Fitting a nanobody to a sulphohydrolase C-terminal domain

A site that mixes exposed strand backbone, nonpolar helix surface and charged side chains asks a binder to satisfy hydrogen bonding, shape and charge together. Our target, an N-sulphoglucosamine sulphohydrolase C-terminal domain-containing protein from Protostomia, presents such a site.

The target sequence is: MGYSMVSRDYRYTEWIGFDTTNFRRNWTNVYARELYNLNSDPREDSNVANSPKYKDLVIALSSRLRELVEN

The starting binder is a 122-residue nanobody: EVQLQASGGGFVQPGGSLRLSCAASGSTISNYEIGWFRQAPGKEREFVSAIASGSSSTSYYADSVKGRFTISRDNSKNTVYLQMNSLRAEDTATYYCAPLGTLAGGKNYDYWGQGTQVTVSS

This is the structural model for those sequences.
Amino acid sequence: MGYSMVSRDYRYTEWIGFDTTNFRRNWTNVYARELYNLNSDPREDSNVANSPKYKDLVIALSSRLRELVEN
Amino acid sequence: EVQLQASGGGFVQPGGSLRLSCAASGSTISNYEIGWFRQAPGKEREFVSAIASGSSSTSYYADSVKGRFTISRDNSKNTVYLQMNSLRAEDTATYYCAPLGTLAGGKNYDYWGQGTQVTVSS
């Protein structure tokens, strides 16, 4: 399952597992992260989620995304 | 809709300090994860720091500013602060504050404003 958050500068997506027994999202099972810088890369050609430059931003975005999805 | 206004920039010598303010109107700032970003001329806008929503003091920092910058929130003033210590020439930029975003599928009303200029020079 993929969940996305958008701002003026970024689109951030986490692809997570799903617990089919309890019908719940499994945020401990992340298959992929996508982060696009919409200013420098408006065509979204370069996924920067694993770039060291964006490491701390990804952590902050992930925290917010999970809060928005679960609440 | 929340609107955020950054202020408190200025000229400072290397090693100096400044405190930036991000004042919110139109909504309660603690409803949002608030981030600071900066952009020098000819460079991409980059992440500096963020503070979690609610009553949490959980905060995030880019490696380049850890130990020098401190983000905080004063809910009674509806304001987030960025205390910048041990400033370097590399910190010269326009600083912006913004919410970190909304779930996709809704219209994005993020407001970044004009930012506040920080200039660190000898």
């Amino acid at each position: 399952m993929g969940y996305s958050m958008v701002s003026r500068d970024y689109r951030y997506t986490e692809w997570i597992g799903f617990d089919t027994t309890n019908f719940r999202r499994n945020w401990t099972n992340v298959y992929a992260r996508e982060l696009y810088n919409l200013n420098s890369d408006p065509r979204e050609d370069s996924n920067v989620a694993n770039s060291p430059k964006y490491k701390d931003l990804v952590i902050a975005l992930s925290s917010r995304l999970r809060e928005l999805v679960e609440n | 809709e929340v609107q955020l206004q950054a202020s408190g920039g200025g000229f400072v010598q290397p090693g100096g300090s400044l405190r930036l303010s991000c004042a919110a109107s139109g909504s309660t700032i603690s409803n949002y994860e608030i981030g600071w970003f900066r952009q020098a001329p000819g460079k991409e806008r980059e992440f500096v720091s963020a503070i979690a929503s609610g009553s949490s003091s959980t905060s995030y920092y880019a490696d380049s500013v850890k130990g020098r910058f401190t983000i905080s929130r004063d809910n009674s003033k509806n304001t987030v602060y960025l205390q910048m210590n041990s400033l370097r020439a590399e910190d010269t930029a326009t600083y912006y504050c913004a919410p970190l975003g909304t779930l996709a599928g809704g219209k994005n009303y993020d407001y970044w404003g004009q930012g506040t200029q920080v200039t660190v020079s000898s």

Numbering runs sequentially along each chain, without an antibody scheme, and mutations always belong to the binder. All structures and outcomes here are computed predictions, untested by experiment.

1. Ser53→Gln with Leu103→Ser is predicted to make the nanobody bind worse. Originally, Ser53 in CDR2 hydrogen-bonds to target Glu67, and Leu103 in CDR3 rests against target Leu68. Losing that nonpolar contact is a plausible cost, but the variant has no reliable bound structure to examine.

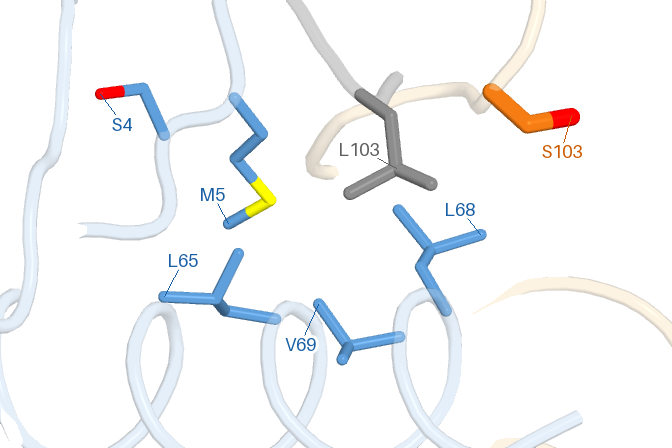
Leu103→Ser near target Leu65, Leu68 and Val69, with the old side chain gray, the new one orange and target residues blue. Here and below, any dashes link polar atoms that lie close in one sampled model; a bond that most other predictions lack is treated as absent in the text.

2. With Gly101→Asp and Asp110→Glu, the binder is expected to bind far less tightly. In CDR3, Gly101 grazes target Met5, Val6, Ser7, Arg64 and Leu68, while Asp110 touches target Ser7 and hydrogen-bonds to the Arg8 backbone. The new contacts are uncertain, but the glycine's surroundings may leave little room for a side chain.

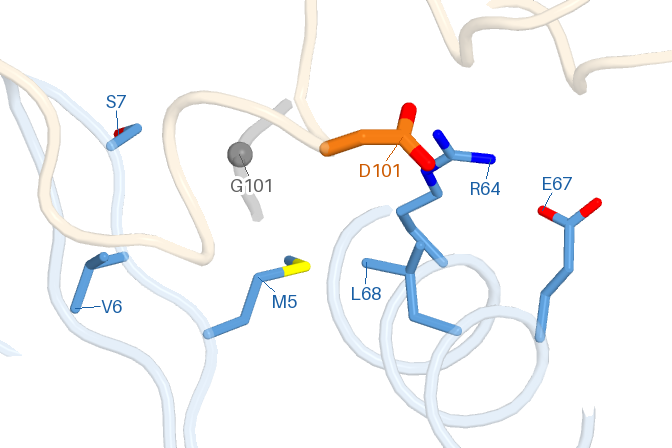
Gly101→Asp laid onto the earlier pose, near target Met5, Val6 and Arg64.

3. If Thr102→Ala and Leu103→Pro go ahead, the running best is predicted to remain much the better binder. Thr102 pairs its backbone with that of target Val6, and Leu103 contacts target Leu68. The variant cannot be placed confidently; proline may distort the paired stretch of CDR3.

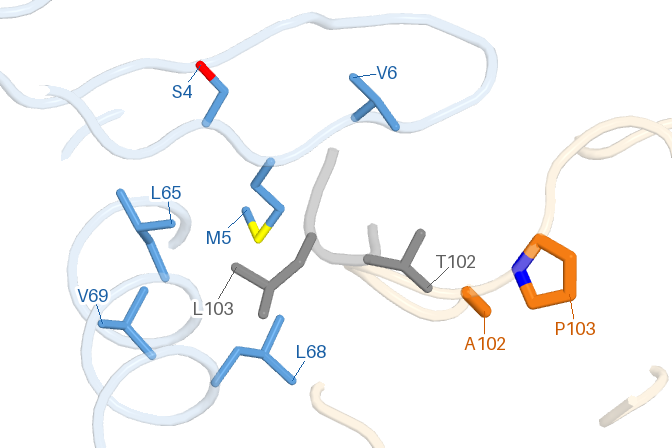
Thr102→Ala and Leu103→Pro laid onto the earlier pose, near target Ser4, Val6 and Leu68.

4. Glu33→Asp with Ala104→Thr weakens predicted binding. Glu33 in CDR1 lies against target Arg64 and hydrogen-bonds to its backbone, while Ala104 in CDR3 pairs backbones with target Ser4. Shorter reach or added branching could be responsible, but no dependable pose settles the matter.

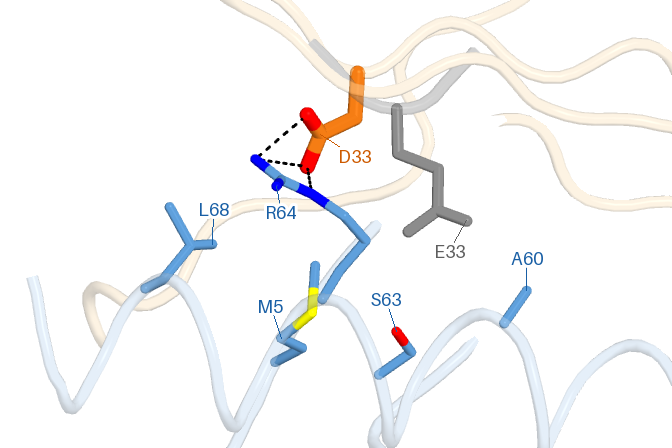
Glu33→Asp near target Ala60, Ser63 and Arg64.

5. With Glu33→Met and Asn108→Asp, the binder is expected to bind about as tightly as before. Met33 trades the hydrogen bond for packing against target Ala60, Ser63 and Arg64. In CDR3, Asp108 loses the asparagine's contact with target Ser7. The mutations may be neutral or may cancel, and the pair is not kept.

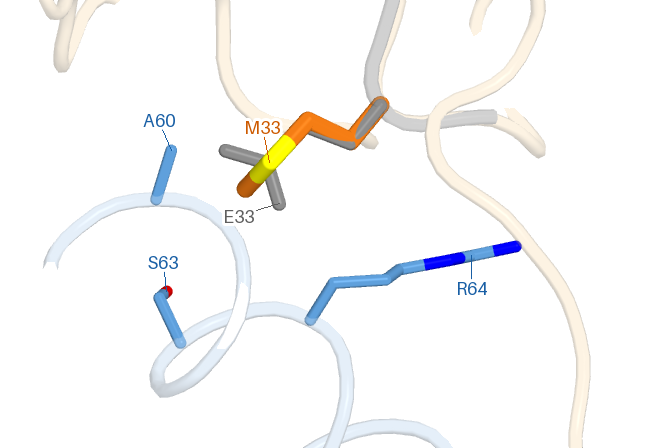
Glu33→Met beside target Ala60, Ser63 and Arg64.

6. Against Leu100→Phe with Asn108→Ile, the running best is predicted to bind far better. Leu100 in CDR3 sits on target Ala60 and Leu61, and Asn108 on target Ser7. An aromatic ring may be too bulky for that helix surface, although the variant yields no trustworthy complex.

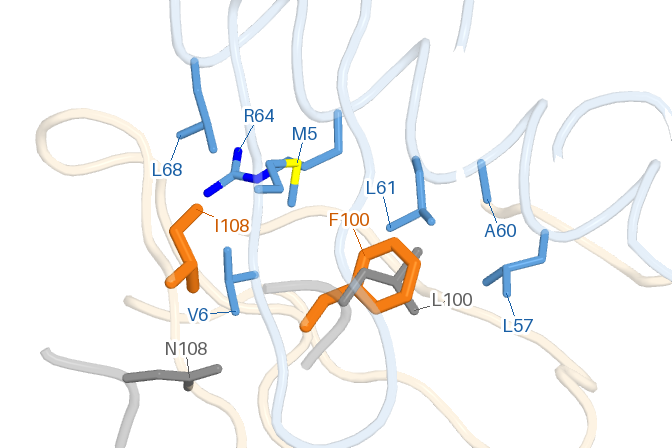
Leu100→Phe and Asn108→Ile, with target Leu57, Ala60 and Leu61.

7. Ser53→Leu with Gly101→Val makes modelled binding far worse. Leucine cannot reproduce the serine's hydrogen bond to target Glu67, and valine adds bulk where Gly101 approaches both strand and helix. Crowding is again a reasonable guess, with the new geometry unresolved.

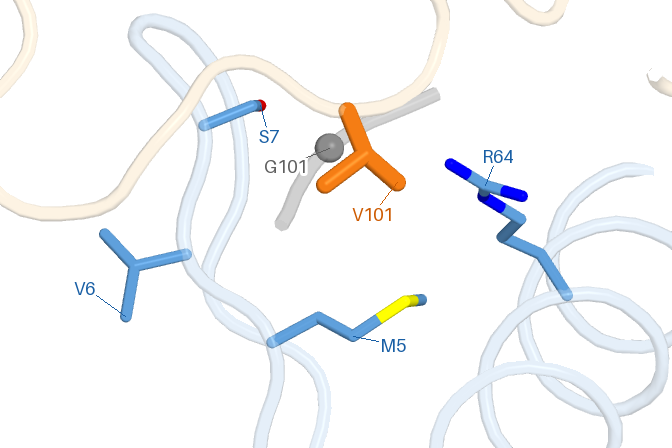
Gly101→Val near target Met5, Val6, Ser7 and Arg64.

8. With Thr102→Gly and Asp110→Gly, the binder is expected to bind less tightly. The original residues engage target Val6, Ser7 and Arg8; where the glycines settle is unclear. Glycine can still make backbone hydrogen bonds, but its flexibility may make CDR3 costlier to order.

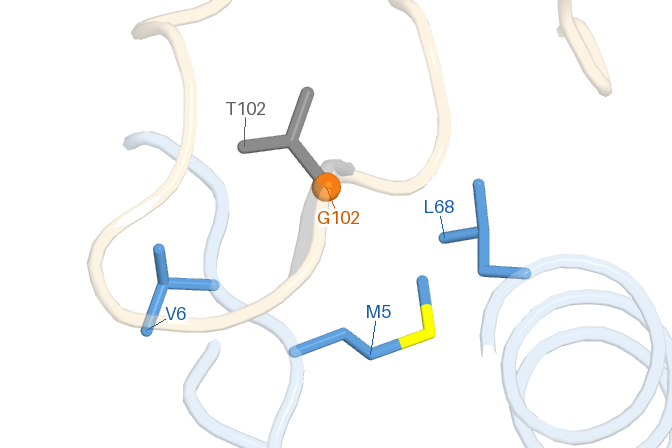
Thr102→Gly near target Met5, Val6 and Leu68.

9. If Asn108→Phe goes ahead, the running best is roughly matched in predicted binding. The ring touches target Arg8 as well as Ser7. Binder Asp110 exchanges its earlier contacts for a salt bridge to target Arg8, while binder Trp112 loses target Asp9. Gains and losses seem to balance, and the starting design stays.

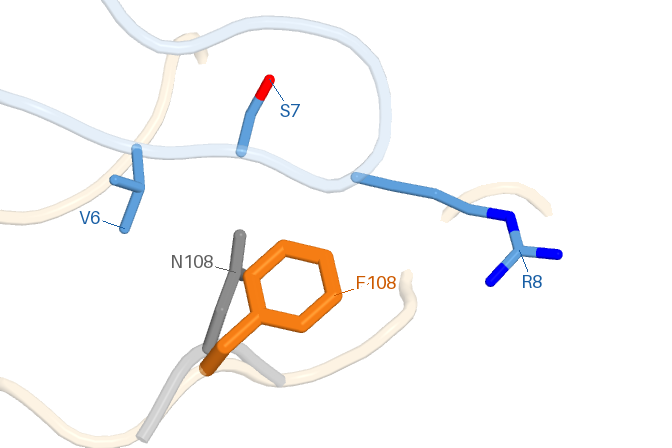
Asn108→Phe beside target Val6, Ser7 and Arg8.

10. Glu33→Met alone improves predicted binding and gives a new running best. Methionine lies against target Ala60 and Arg64, apparently outweighing the lost hydrogen bond and a lost contact between binder Phe37 and target Leu57. A flexible nonpolar chain may be easier to bury here than a carboxylate. By comparison, Asn108→Asp appears to offset this benefit in variant 5.

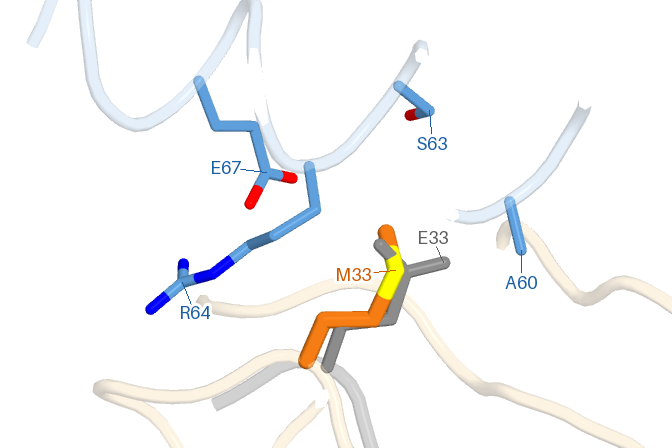
Glu33→Met with target Ala60, Ser63, Arg64 and Glu67.

11. With Tyr32→Asp and Gly101→Trp, the binder is expected to bind far less tightly. Tyr32 in CDR1 only brushes target Arg64, whereas tryptophan must fit into the glycine's narrow space. No reliable pose emerges. Every replacement of Gly101 accompanies a large loss, though none is tested alone.

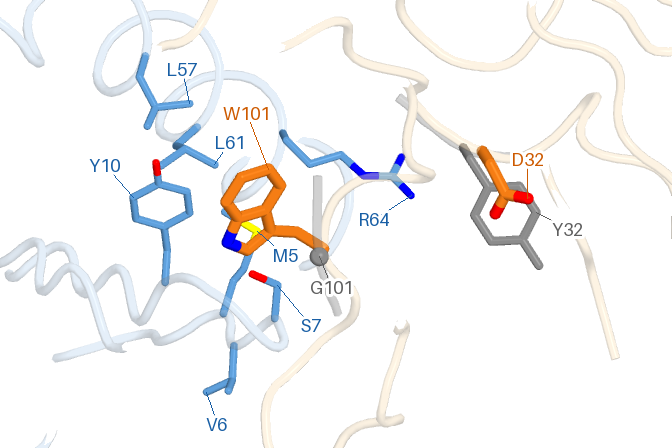
Tyr32→Asp and Gly101→Trp, with target Val6, Tyr10, Leu61 and Arg64.

12. If Thr102→Trp and Leu103→Val go ahead, the running best is predicted to stay far ahead. The old residues pair with target Val6 and cover target Leu68, respectively. The shorter, branched valine may fit poorly, but without a credible pose the contacts cannot assign the loss.

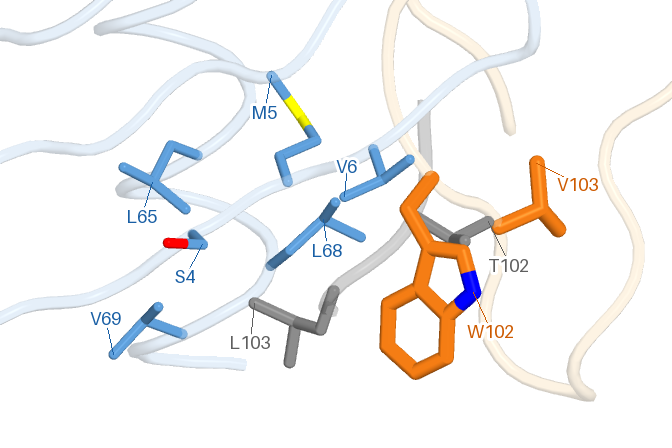
Thr102→Trp and Leu103→Val near target Val6, Leu65 and Leu68.

13. Tyr32→Glu with Thr102→Tyr makes predicted binding far better, and both are carried forward. Glu32 turns a glancing contact with target Arg64 into a salt bridge, while Tyr102 preserves the backbone bond to target Val6. In the framework, Glu44 gains a hydrogen bond to target Asn37 and Phe47 loses contact with target Ala60. Charge pairing is an attractive explanation, although either mutation could contribute.

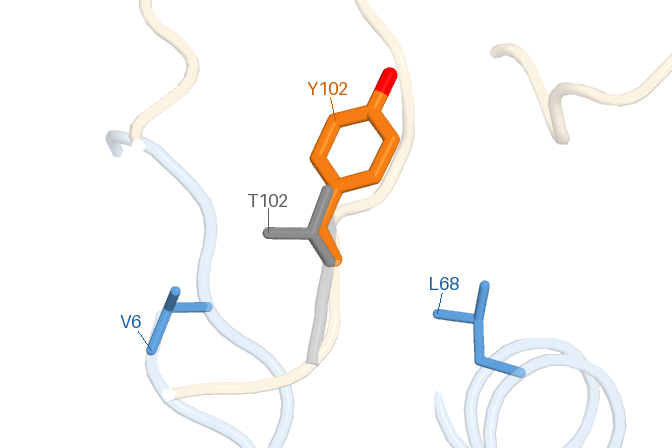
Thr102→Tyr beside target Val6 and Leu68.

14. With Tyr102→Met, the binder is expected to bind less tightly. The backbone bond to target Val6 survives, so the contacts do not explain the loss. This isolated change suggests that the side chain matters too, perhaps because a ring helps support the loop.

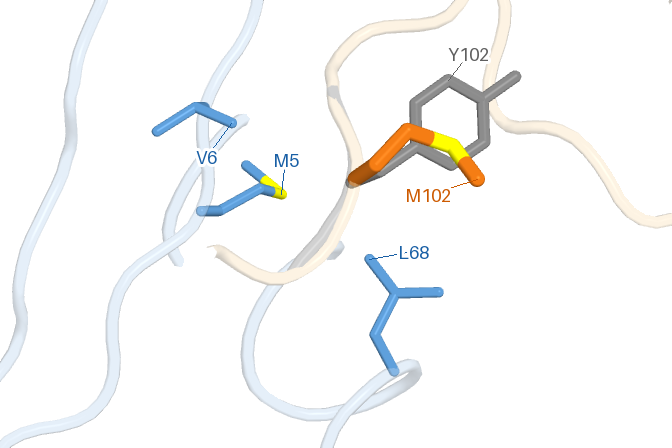
Tyr102→Met near target Met5, Val6 and Leu68.

15. If Ser53→Glu and Tyr109→Lys go ahead, the running best is outperformed in predicted binding, so both are kept. Glu53 gives up the hydrogen bond to target Glu67 and forms a salt bridge with Arg64, while still touching the like-charged Glu67. In CDR3, Tyr109 scarcely reaches target Arg8, and Lys109 finds no steady partner. Binder Tyr102 gains packing on target Val6, binder Arg45 loses an unfavorable proximity to target Arg8, and binder Trp112 loses target Asp9. The added salt bridge plausibly helps.

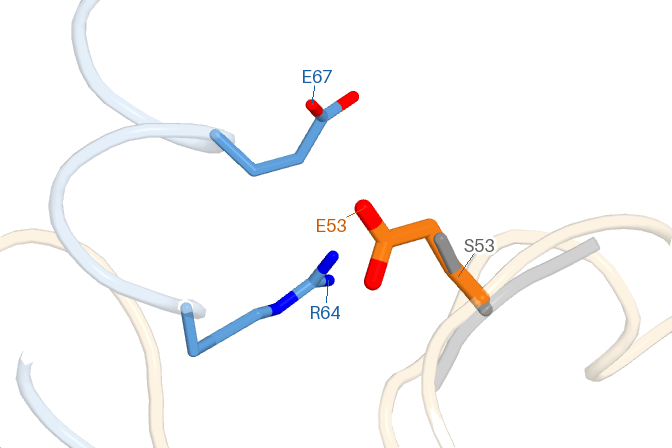
Ser53→Glu beside target Arg64 and Glu67.

16. Glu53→Tyr with Ala104→Tyr worsens modelled binding. Tyr53 touches target Glu67 but forfeits the salt bridge to Arg64, and binder Asn31 loses its backbone hydrogen bond to that arginine. Tyr104 keeps the contacts with target Ser4 and adds Val6, and binder Trp112 regains target Asp9. The extra packing seems insufficient to repay the losses.

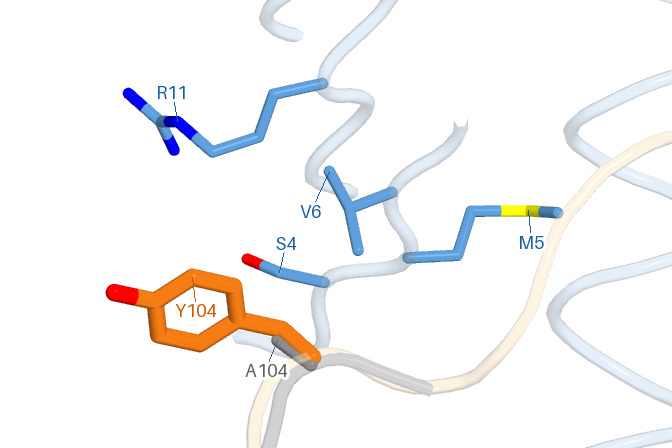
Ala104→Tyr near target Ser4, Val6 and Arg11.

17. With Asn31→Asp and Tyr102→Trp, the binder is expected to bind more tightly, and becomes the running best. Asp31 in CDR1 retains the backbone hydrogen bond to target Arg64 and adds negative charge nearby. Trp102 keeps the contacts with target Val6 and extends onto Ser7. Either may help, and tolerance of tryptophan here points toward Leu103→Val as the problem in variant 12, albeit in a different background.

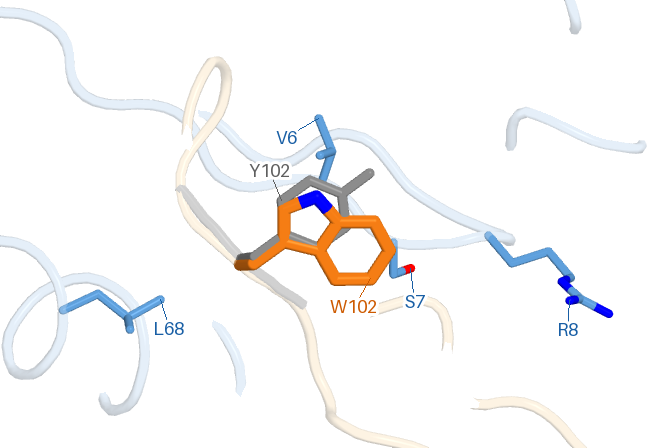
Tyr102→Trp with target Val6, Ser7, Arg8 and Leu68.

18. If Asp31→Ser and Asp110→Asn go ahead, the running best is predicted to remain the far better binder. Ser31 preserves the backbone bond to target Arg64. Asp110 by now lies against target Arg8 and forms a salt bridge with it, whereas neutral Asn110 hardly reaches it. Losing that bridge is a likely cause, though both mutations remove a negative charge.

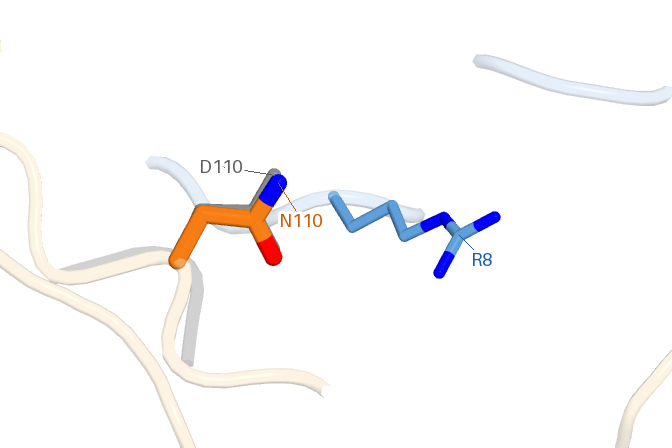
Asp110→Asn beside target Arg8.

The overall best is variant 17, predicted to bind far better than the start, with a confidently modelled interface. It carries Asn31→Asp, Tyr32→Glu, Glu33→Met, Ser53→Glu, Thr102→Trp and Tyr109→Lys.

Its sequence is: EVQLQASGGGFVQPGGSLRLSCAASGSTISDEMIGWFRQAPGKEREFVSAIAEGSSSTSYYADSVKGRFTISRDNSKNTVYLQMNSLRAEDTATYYCAPLGWLAGGKNKDYWGQGTQVTVSS

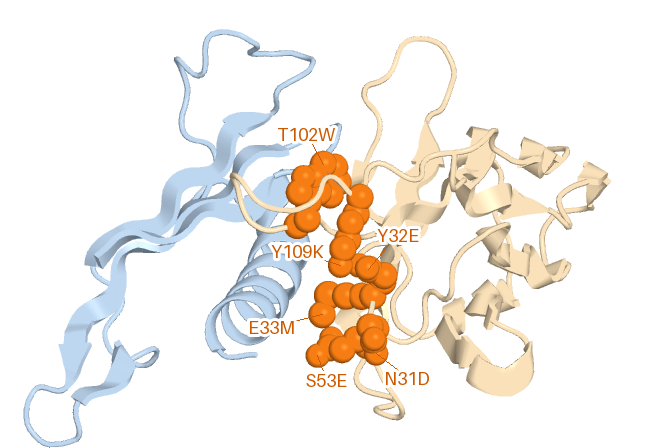
The final complex, with the target pale blue, the binder pale orange and side chains that differ from the start as orange spheres.

The predictions favor acidic partners for the target's arginines: binder Glu32 and Glu53 for Arg64, with Asp31 nearby, and binder Asp110 for Arg8. Against the target helix they favor nonpolar chains, namely binder Met33, Leu100 and Leu103. Binder positions 102 and 104 pair backbones with the target strand, preferably with an aromatic side chain at 102. Framework Glu44, Arg45, Phe47, Tyr60, Asp63, Lys66 and Trp112 supply further contacts whose importance is untested. Binder Lys109 ends up near the like-charged target Arg64 and has no demonstrated benefit of its own.

The predictions disfavor a side chain at binder Gly101, replacing Leu100 or Leu103, and removing the acids that face the arginines. Most of this evidence comes from paired mutations; the directly isolated preferences are methionine over glutamate at 33 and tyrosine over methionine at 102.